Designing a minibinder for a plant UDP-glycosyltransferase domain

A methionine begins the target's chain, just ahead of a helix, and the starting binder lies against it. The target is a UDP-glycosyltransferases domain-containing protein from Mesangiospermae, possibly a single domain of it. The binder has 76 residues, forming three helices and a short strand. Every structure and binding outcome here is computed, and none is measured.

Target sequence: MMMLAKLLHSHGFHITFVNTQYNHRRLLRSKALSSADGLPDFRFESIPDGLPPSDEDATQDIPSLCESIQNNALPPFVDLLRQLNEGSPPVSCVVSDGVMSFTLDAAKELSIPEVIFWTTSACGFMAYLHYKHLLERGLTPLKDESDLTNGYLDMAVEWIPGLKNMRLKDLPTFIRTTDPDDILLNYCNREAQRASMAKAVIMNTFDELEQPVLEAMAAMLPPIYTVGPLTLLSRRSPNSPLTSVRSNLWKEESGLVNEVLLL

Starting binder: SREELREEAAEIFRRIDSLDSSERFRLGDILAGLDSGGFGPIIELDDKSAEEILEFAESLRELIRELYREYREEQQ

Predicted starting complex, target first:
Amino acid sequence: MMMLAKLLHSHGFHITFVNTQYNHRRLLRSKALSSADGLPDFRFESIPDGLPPSDEDATQDIPSLCESIQNNALPPFVDLLRQLNEGSPPVSCVVSDGVMSFTLDAAKELSIPEVIFWTTSACGFMAYLHYKHLLERGLTPLKDESDLTNGYLDMAVEWIPGLKNMRLKDLPTFIRTTDPDDILLNYCNREAQRASMAKAVIMNTFDELEQPVLEAMAAMLPPIYTVGPLTLLSRRSPNSPLTSVRSNLWKEESGLVNEVLLL
Amino acid sequence: SREELREEAAEIFRRIDSLDSSERFRLGDILAGLDSGGFGPIIELDDKSAEEILEFAESLRELIRELYREYREEQQ
Repeated sequence: MMMLAKLLHSHGFHITFVNTQYNHRRLLRSKALSSADGLPDFRFESIPDGLPPSDEDATQDIPSLCESIQNNALPPFVDLLRQLNEGSPPVSCVVSDGVMSFTLDAAKELSIPEVIFWTTSACGFMAYLHYKHLLERGLTPLKDESDLTNGYLDMAVEWIPGLKNMRLKDLPTFIRTTDPDDILLNYCNREAQRASMAKAVIMNTFDELEQPVLEAMAAMLPPIYTVGPLTLLSRRSPNSPLTSVRSNLWKEESGLVNEVLLL
Repeated sequence: SREELREEAAEIFRRIDSLDSSERFRLGDILAGLDSGGFGPIIELDDKSAEEILEFAESLRELIRELYREYREEQQ
């Protein structure tokens, strides 16, 4: 999201970058080469995530964070949007991470258009859009932990549009739970289903990488705009070395990235 | 520079030519994850319309498509 924000700003957009208070403090502290500070018309705001205060160096429990956001983030975000919208100029658009769908409710309440930035691959997003169908077919949750190692995950999922030659083991790993009440499984399913409420969807991918799934998604979602790879398009930014370590929910296979990005 | 961008894009395109569907999926997730920025950042804009953002997004899409066409022509 920071690369997208900087790219928009370089094209003349005025940015207010909103994060949780916890992530905002970590962003300011952990970026050794902070290039976001001192940019004209690029401002930072924060909202509480509803979790108890934690040690600045402690990691957050992601399932607890997801629950707290669902229960607590909407009112402070509505208040922030009202405050910003009373300014001159008023708020013209919200661009939100797709897993922050409470922003869609706030934007609708204030009649502000919202665009979703979905932070996975198009294949990953198509998989999330079909988590409901995986549940209905009884393919997730797993019967027990033996399904992790007995070849069960080799089952084909080619019935998912655009996912030719794909198997359960190739999907985002939140389906690898034995608990039907798994917080992350249910959160990702819910957040993916709410993407249809947006004016449009922006994805950090490009057509030639994921064309078959992007074509299938066009019938399921608001208009899709591929703006990637942002690592290529934002390289003029001083804080964007390709080899920079980035923490994220989906980083499970780093070897292929290193081979591509180290060139 | 436009030439530097073209050369870097061509490197990416060469790497993906040999990838199967599941490898493309993993690469797509890794590339997208590099700009996830942690959990749930929100961008608020106060000076331009949503239509202007989407016009810019389309211009980025067309730039990558043009670079890919140039790459393919060079492979001929």

Each step makes one or more replacements in the template, the best binder so far, and is compared with it.

1. Is L31I+L34E favourable or unfavourable for binding? Favourable, by prediction, and the variant becomes the template. In the binder's second helix, Ile31 keeps leucine's backbone hydrogen bond to target Asn204 and now also nestles against that residue and Pro229. Glu34 touches target Thr231, as leucine did. A closer fit at position 31 may help, but neither replacement is tested alone.

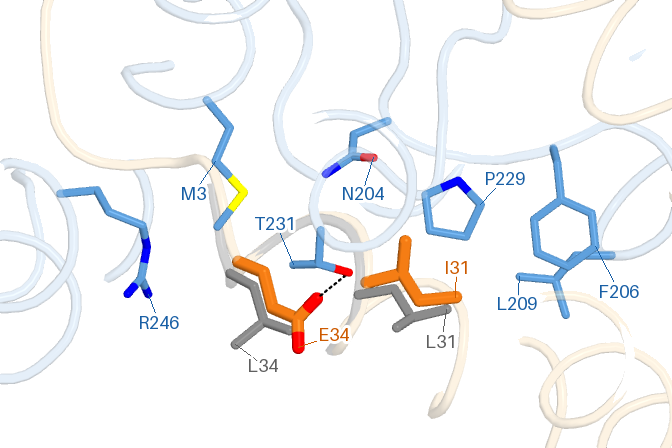
L31I+L34E near target Asn204, Pro229 and Thr231, with old side chains in gray, new ones in orange and target residues in blue. Throughout, dashed lines are the polar contacts of just the one model drawn; the text follows the consensus of the predictions, so the two can differ.

2. Does D29E improve, impair or maintain binding? It likely maintains it, so the template stays. Either acid at this second-helix position hydrogen bonds to target Ser121, including its backbone. The longer glutamate adds some contact with that serine, to no evident benefit.

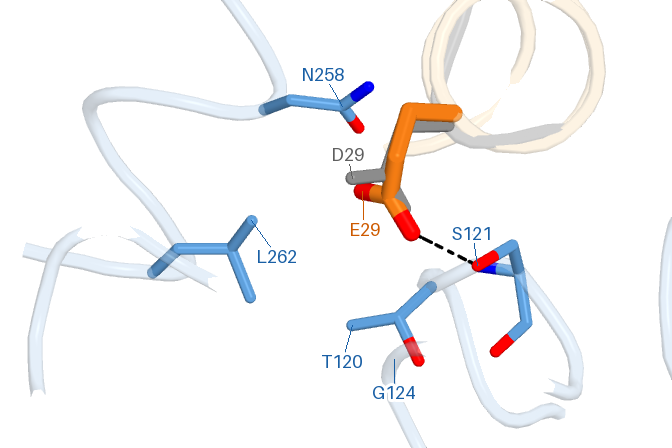
D29E with target Thr120, Ser121 and Gly124.

3. True or false: does the S1L+F25Y variant bind less tightly than the template? False; predicted binding is roughly equal. At the binder's tip, Leu1 only grazes target Arg236, where serine had no lasting contact. In the second helix, Tyr25 keeps phenylalanine's contacts with target Cys123, Gly124, Met166 and Asp170, trading Leu171 and Pro172 for Ser121. The patch seems to have room for a hydroxyl.

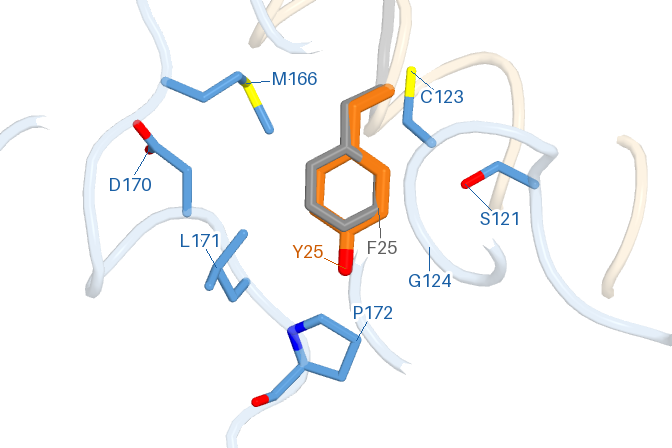
F25Y among target Ser121, Cys123, Met166, Asp170, Leu171 and Pro172.

4. Is the binder worse after L60E+Q75E? No, it is expected to bind about the same. In the third helix, Glu60 keeps leucine's contacts with target Val227 and Leu233 but loses Leu7. It forms a salt bridge with target Arg236 while binder Glu8 loses its own, so the changes may cancel. Position 75 stays clear of the target.

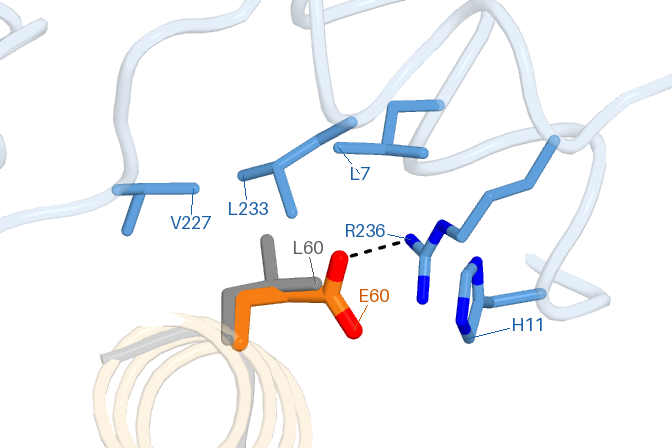
L60E with target Leu7, Val227, Leu233 and Arg236.

5. Could I16A weaken the interaction? Unlikely; the modelled binding stays similar. Ile16, in the first helix, rests against target Phe206 and Leu209, which the small alanine hardly reaches. Binder Ile12 gains contact with target Pro229, perhaps making up the difference.

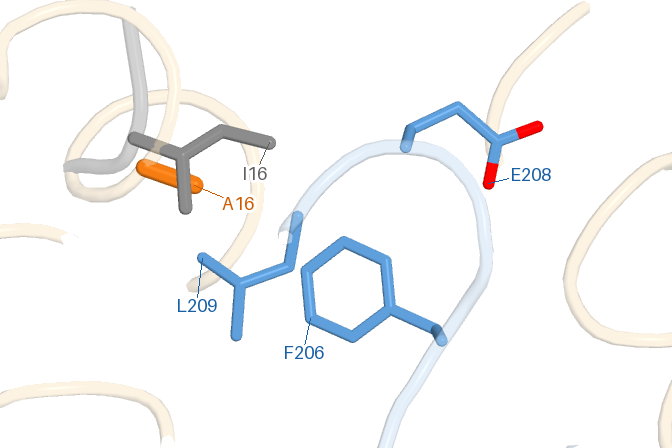
I16A beside target Phe206, Glu208 and Leu209.

6. Does E34R+I43P favour binding or work against it? It is predicted to be strongly unfavourable and is dropped. In the template, binder Glu34 touches target Thr231, and Ile43 in the strand only brushes target His14, Ile15 and Val91 to Cys93. The variant cannot be placed reliably on the target. Proline lacks the backbone NH used in strand pairing, making it a plausible cause, but the charge reversal at position 34 could also matter.

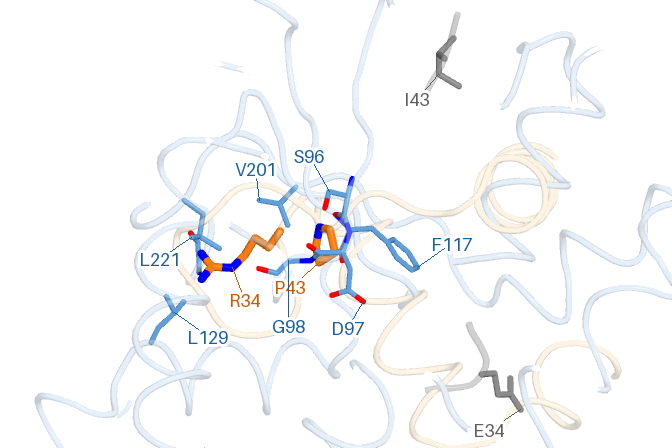
E34R+I43P, with the variant laid onto the earlier design's pose, near target Ser96, Asp97, Phe117 and Val201.

7. Would D35Q improve, impair or maintain binding? It likely impairs it, and the template stays. Asp35, in the binder's second helix, hydrogen bonds to the target backbone from Met1 through Leu4. Gln35 loses those bonds and only skims target Met1 and Phe117. A short, negatively charged side chain suits the exposed NH groups at the start of a helix, which probably explains why the longer, neutral glutamine falls short.

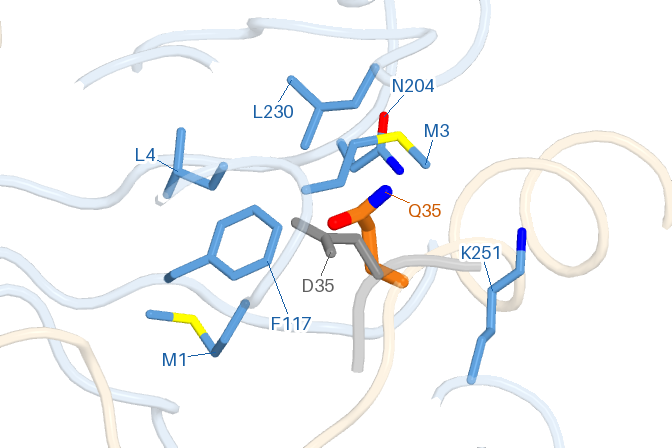
D35Q with target Met1, Met3, Leu4 and Phe117.

8. Is it true that the I64M variant binds less tightly than the template? No; computed binding is roughly equal. In the third helix, Met64 keeps isoleucine's contact with target Phe206 and exchanges Leu233 for Pro229 and Leu232. This nonpolar surface appears to accept either shape.

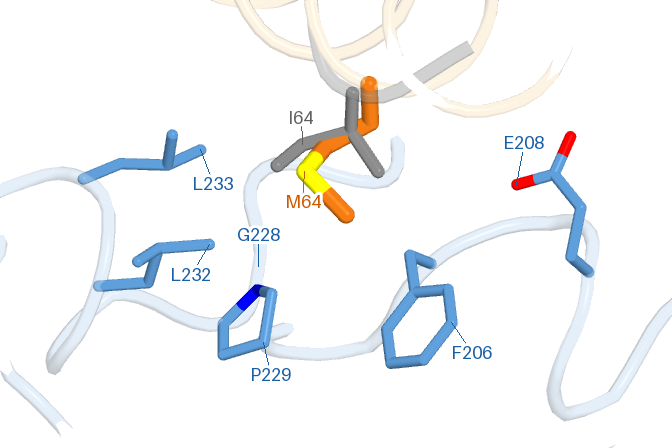
I64M with target Phe206, Pro229, Leu232 and Leu233.

9. Does E44I make a worse binder? No, it is predicted to bind better and becomes the template. Glu44, in the binder's strand, touched only target Leu84. Ile44 sits among target Val18, Phe77, Leu81, Leu84 and Val91, and restores a backbone pairing with Thr16 seen in the starting design. Binder Pro41 also gains a backbone hydrogen bond with target Asp97. Removing a charge from this greasy pocket probably helps the strand settle.

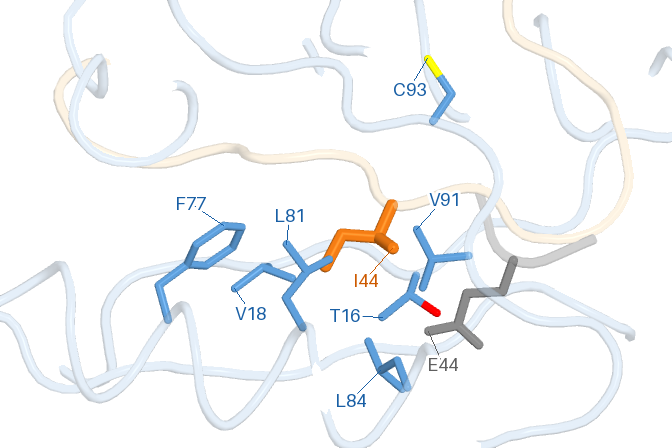
E44I, with the old binder laid onto the new pose, among target Thr16, Val18, Phe77, Leu81, Leu84 and Val91.

10. Might R2L+A50I weaken the interaction? Unlikely; it should stay similar in the model. Position 2 has no lasting target contact with either residue. In the third helix, Ile50 keeps alanine's contacts with target Cys93, Pro113 and Lys199 and adds Val115. The binder's salt bridges from Glu51 to target Lys199 and from Arg65 to target Asp207 disappear, possibly offsetting that gain.

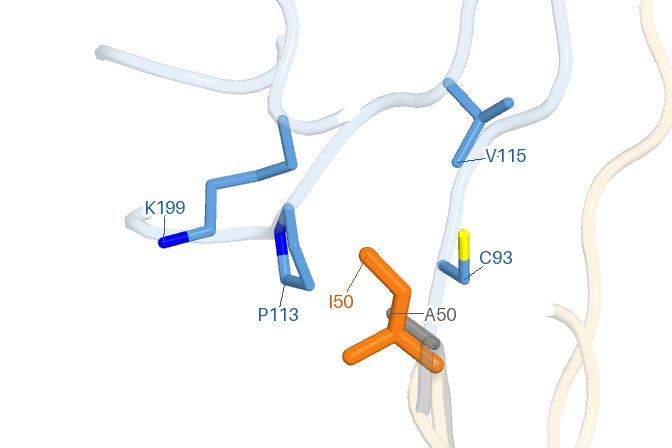
A50I with target Cys93, Pro113, Val115 and Lys199.

11. Is R2F+R61Q favourable or unfavourable? Neither; the prediction looks neutral. Binder Phe2 stays off the target, like the arginine before it. In the third helix, Gln61 gives up arginine's salt bridge with target Asp207 and hydrogen bonds to Thr226 instead, suggesting that this charge pair is replaceable.

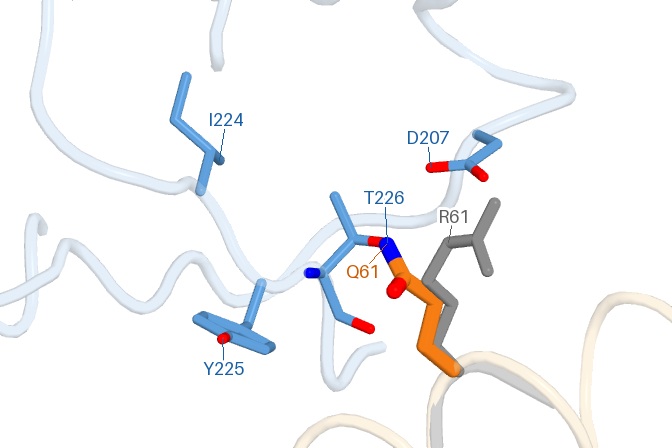
R61Q with target Asp207 and Thr226.

12. Will R61K improve, impair or maintain binding? It likely maintains it. Binder Lys61 preserves the positive charge and the salt bridge with target Asp207, though with less close contact than arginine.

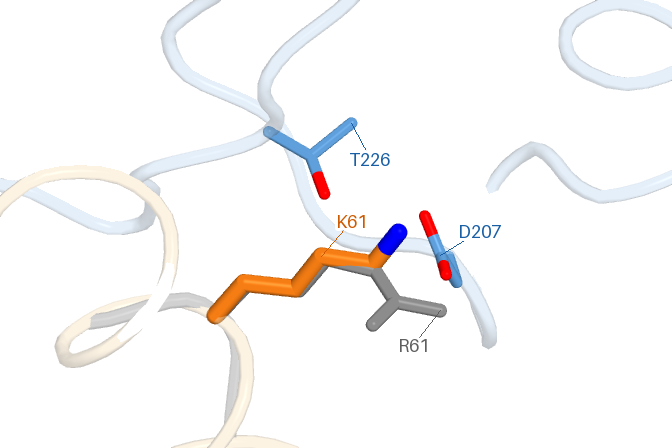
R61K beside target Asp207 and Thr226.

13. True or false: does the E51R variant hold the target less tightly than the template? False; predicted affinity is about equal. Glu51, in the third helix, pairs with target Lys199, whereas Arg51 finds no stable partner. Binder Arg65 also loses its bridge to target Asp207. These pairs may contribute little because water competes for the charges.

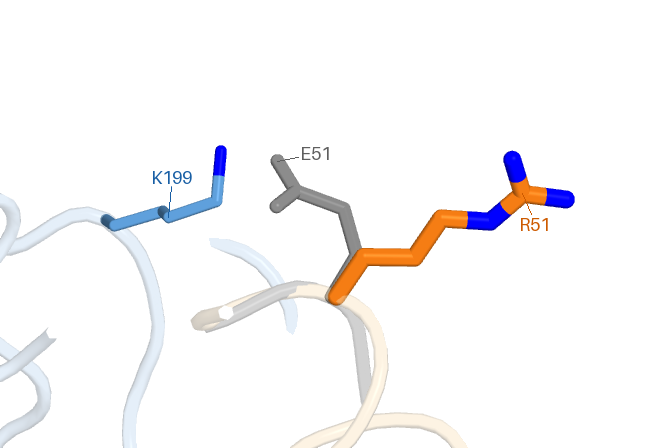
E51R with target Lys199.

14. Is the binder worse after I43L? No, it is modelled to bind about the same. In the strand, Leu43 keeps isoleucine's backbone pairing with target Val95 and its contacts with Met1, Ala5 and Phe17. It loses Leu4 and Ile15 but leans against Val95. Either branched side chain seems to suit this position.

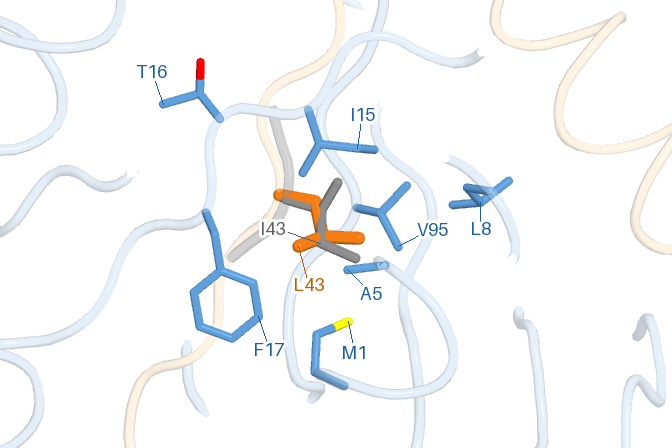
I43L with target Met1, Ala5, Ile15, Phe17 and Val95.

15. Could F25M+I44F loosen the interaction? Unlikely; it is expected to stay similar. Binder Met25 covers much of phenylalanine's patch but loses target Ser121 and Gly124. Binder Phe44 keeps isoleucine's backbone pairing and pocket contacts, also reaching target Thr16, Leu80 and Val94. The pocket apparently accepts a ring, though a gain there could be hidden by a loss at position 25.

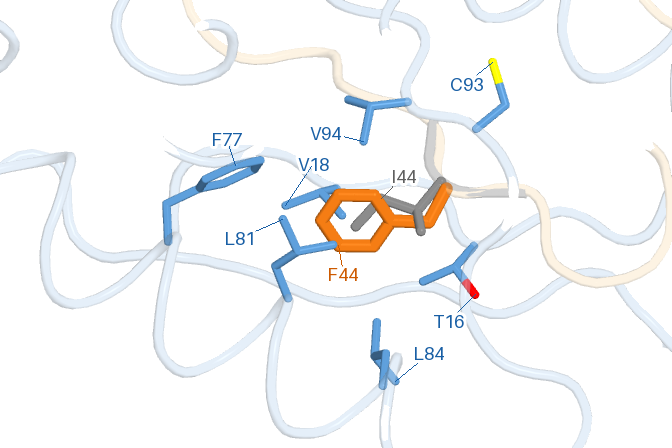
I44F among target Thr16, Val18, Phe77, Leu81, Leu84 and Val94.

16. Is E58N favourable or unfavourable for binding? Neither; it is computed to be neutral, so the template stays. Both residues at this third-helix position lie against target Tyr225, a contact that seems not to need a charge.

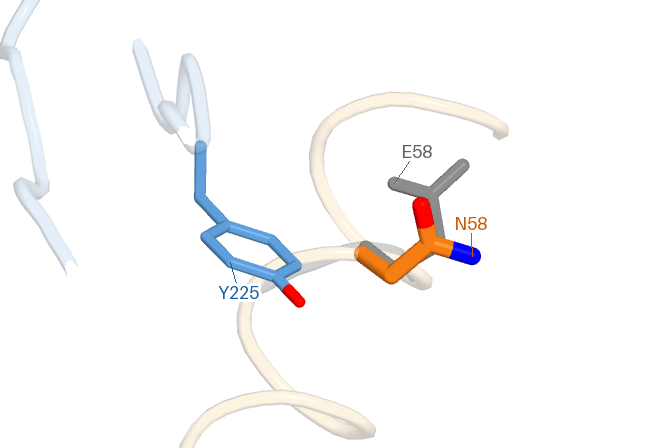
E58N beside target Tyr225.

The best design carries L31I+L34E+E44I, from steps 1 and 9, and is predicted to bind far better than the starting binder.

Final binder: SREELREEAAEIFRRIDSLDSSERFRLGDIIAGEDSGGFGPIIILDDKSAEEILEFAESLRELIRELYREYREEQQ

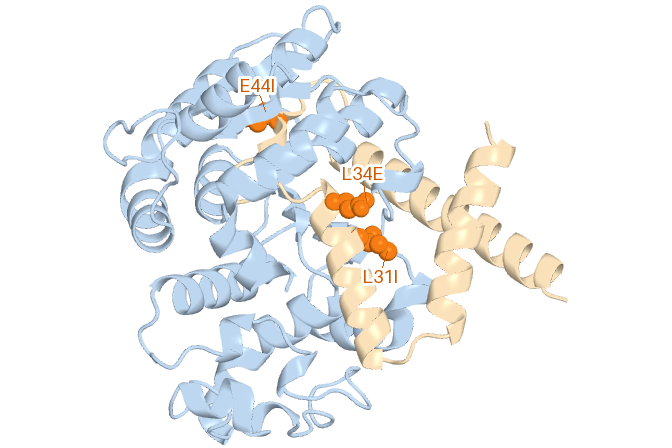
The final complex, with the target in pale blue, the binder in pale orange and side chains that differ from the start as orange spheres.

What does this target want from a binder? The predictions favour a strand at binder positions 42 to 45 that pairs with the target backbone at Thr16, Val18, Ser92, Cys93 and Val95. Position 44 prefers a hydrophobic side chain for the pocket around target Phe77 and Leu84, and position 43 takes isoleucine or leucine. They also favour Asp35 against the start of the target's first helix, and Ile31 together with Glu34 near target Pro229 and Thr231.

Bulky side chains at binder position 25 and nonpolar ones at 64 cover further patches, with some freedom of shape. Binder Phe39 and Phe56 make broad contacts but remain untested, while the salt bridges from positions 51 and 61 look optional. The predictions argue against glutamate at 44, glutamine at 35 and, above all, proline at 43 combined with arginine at 34.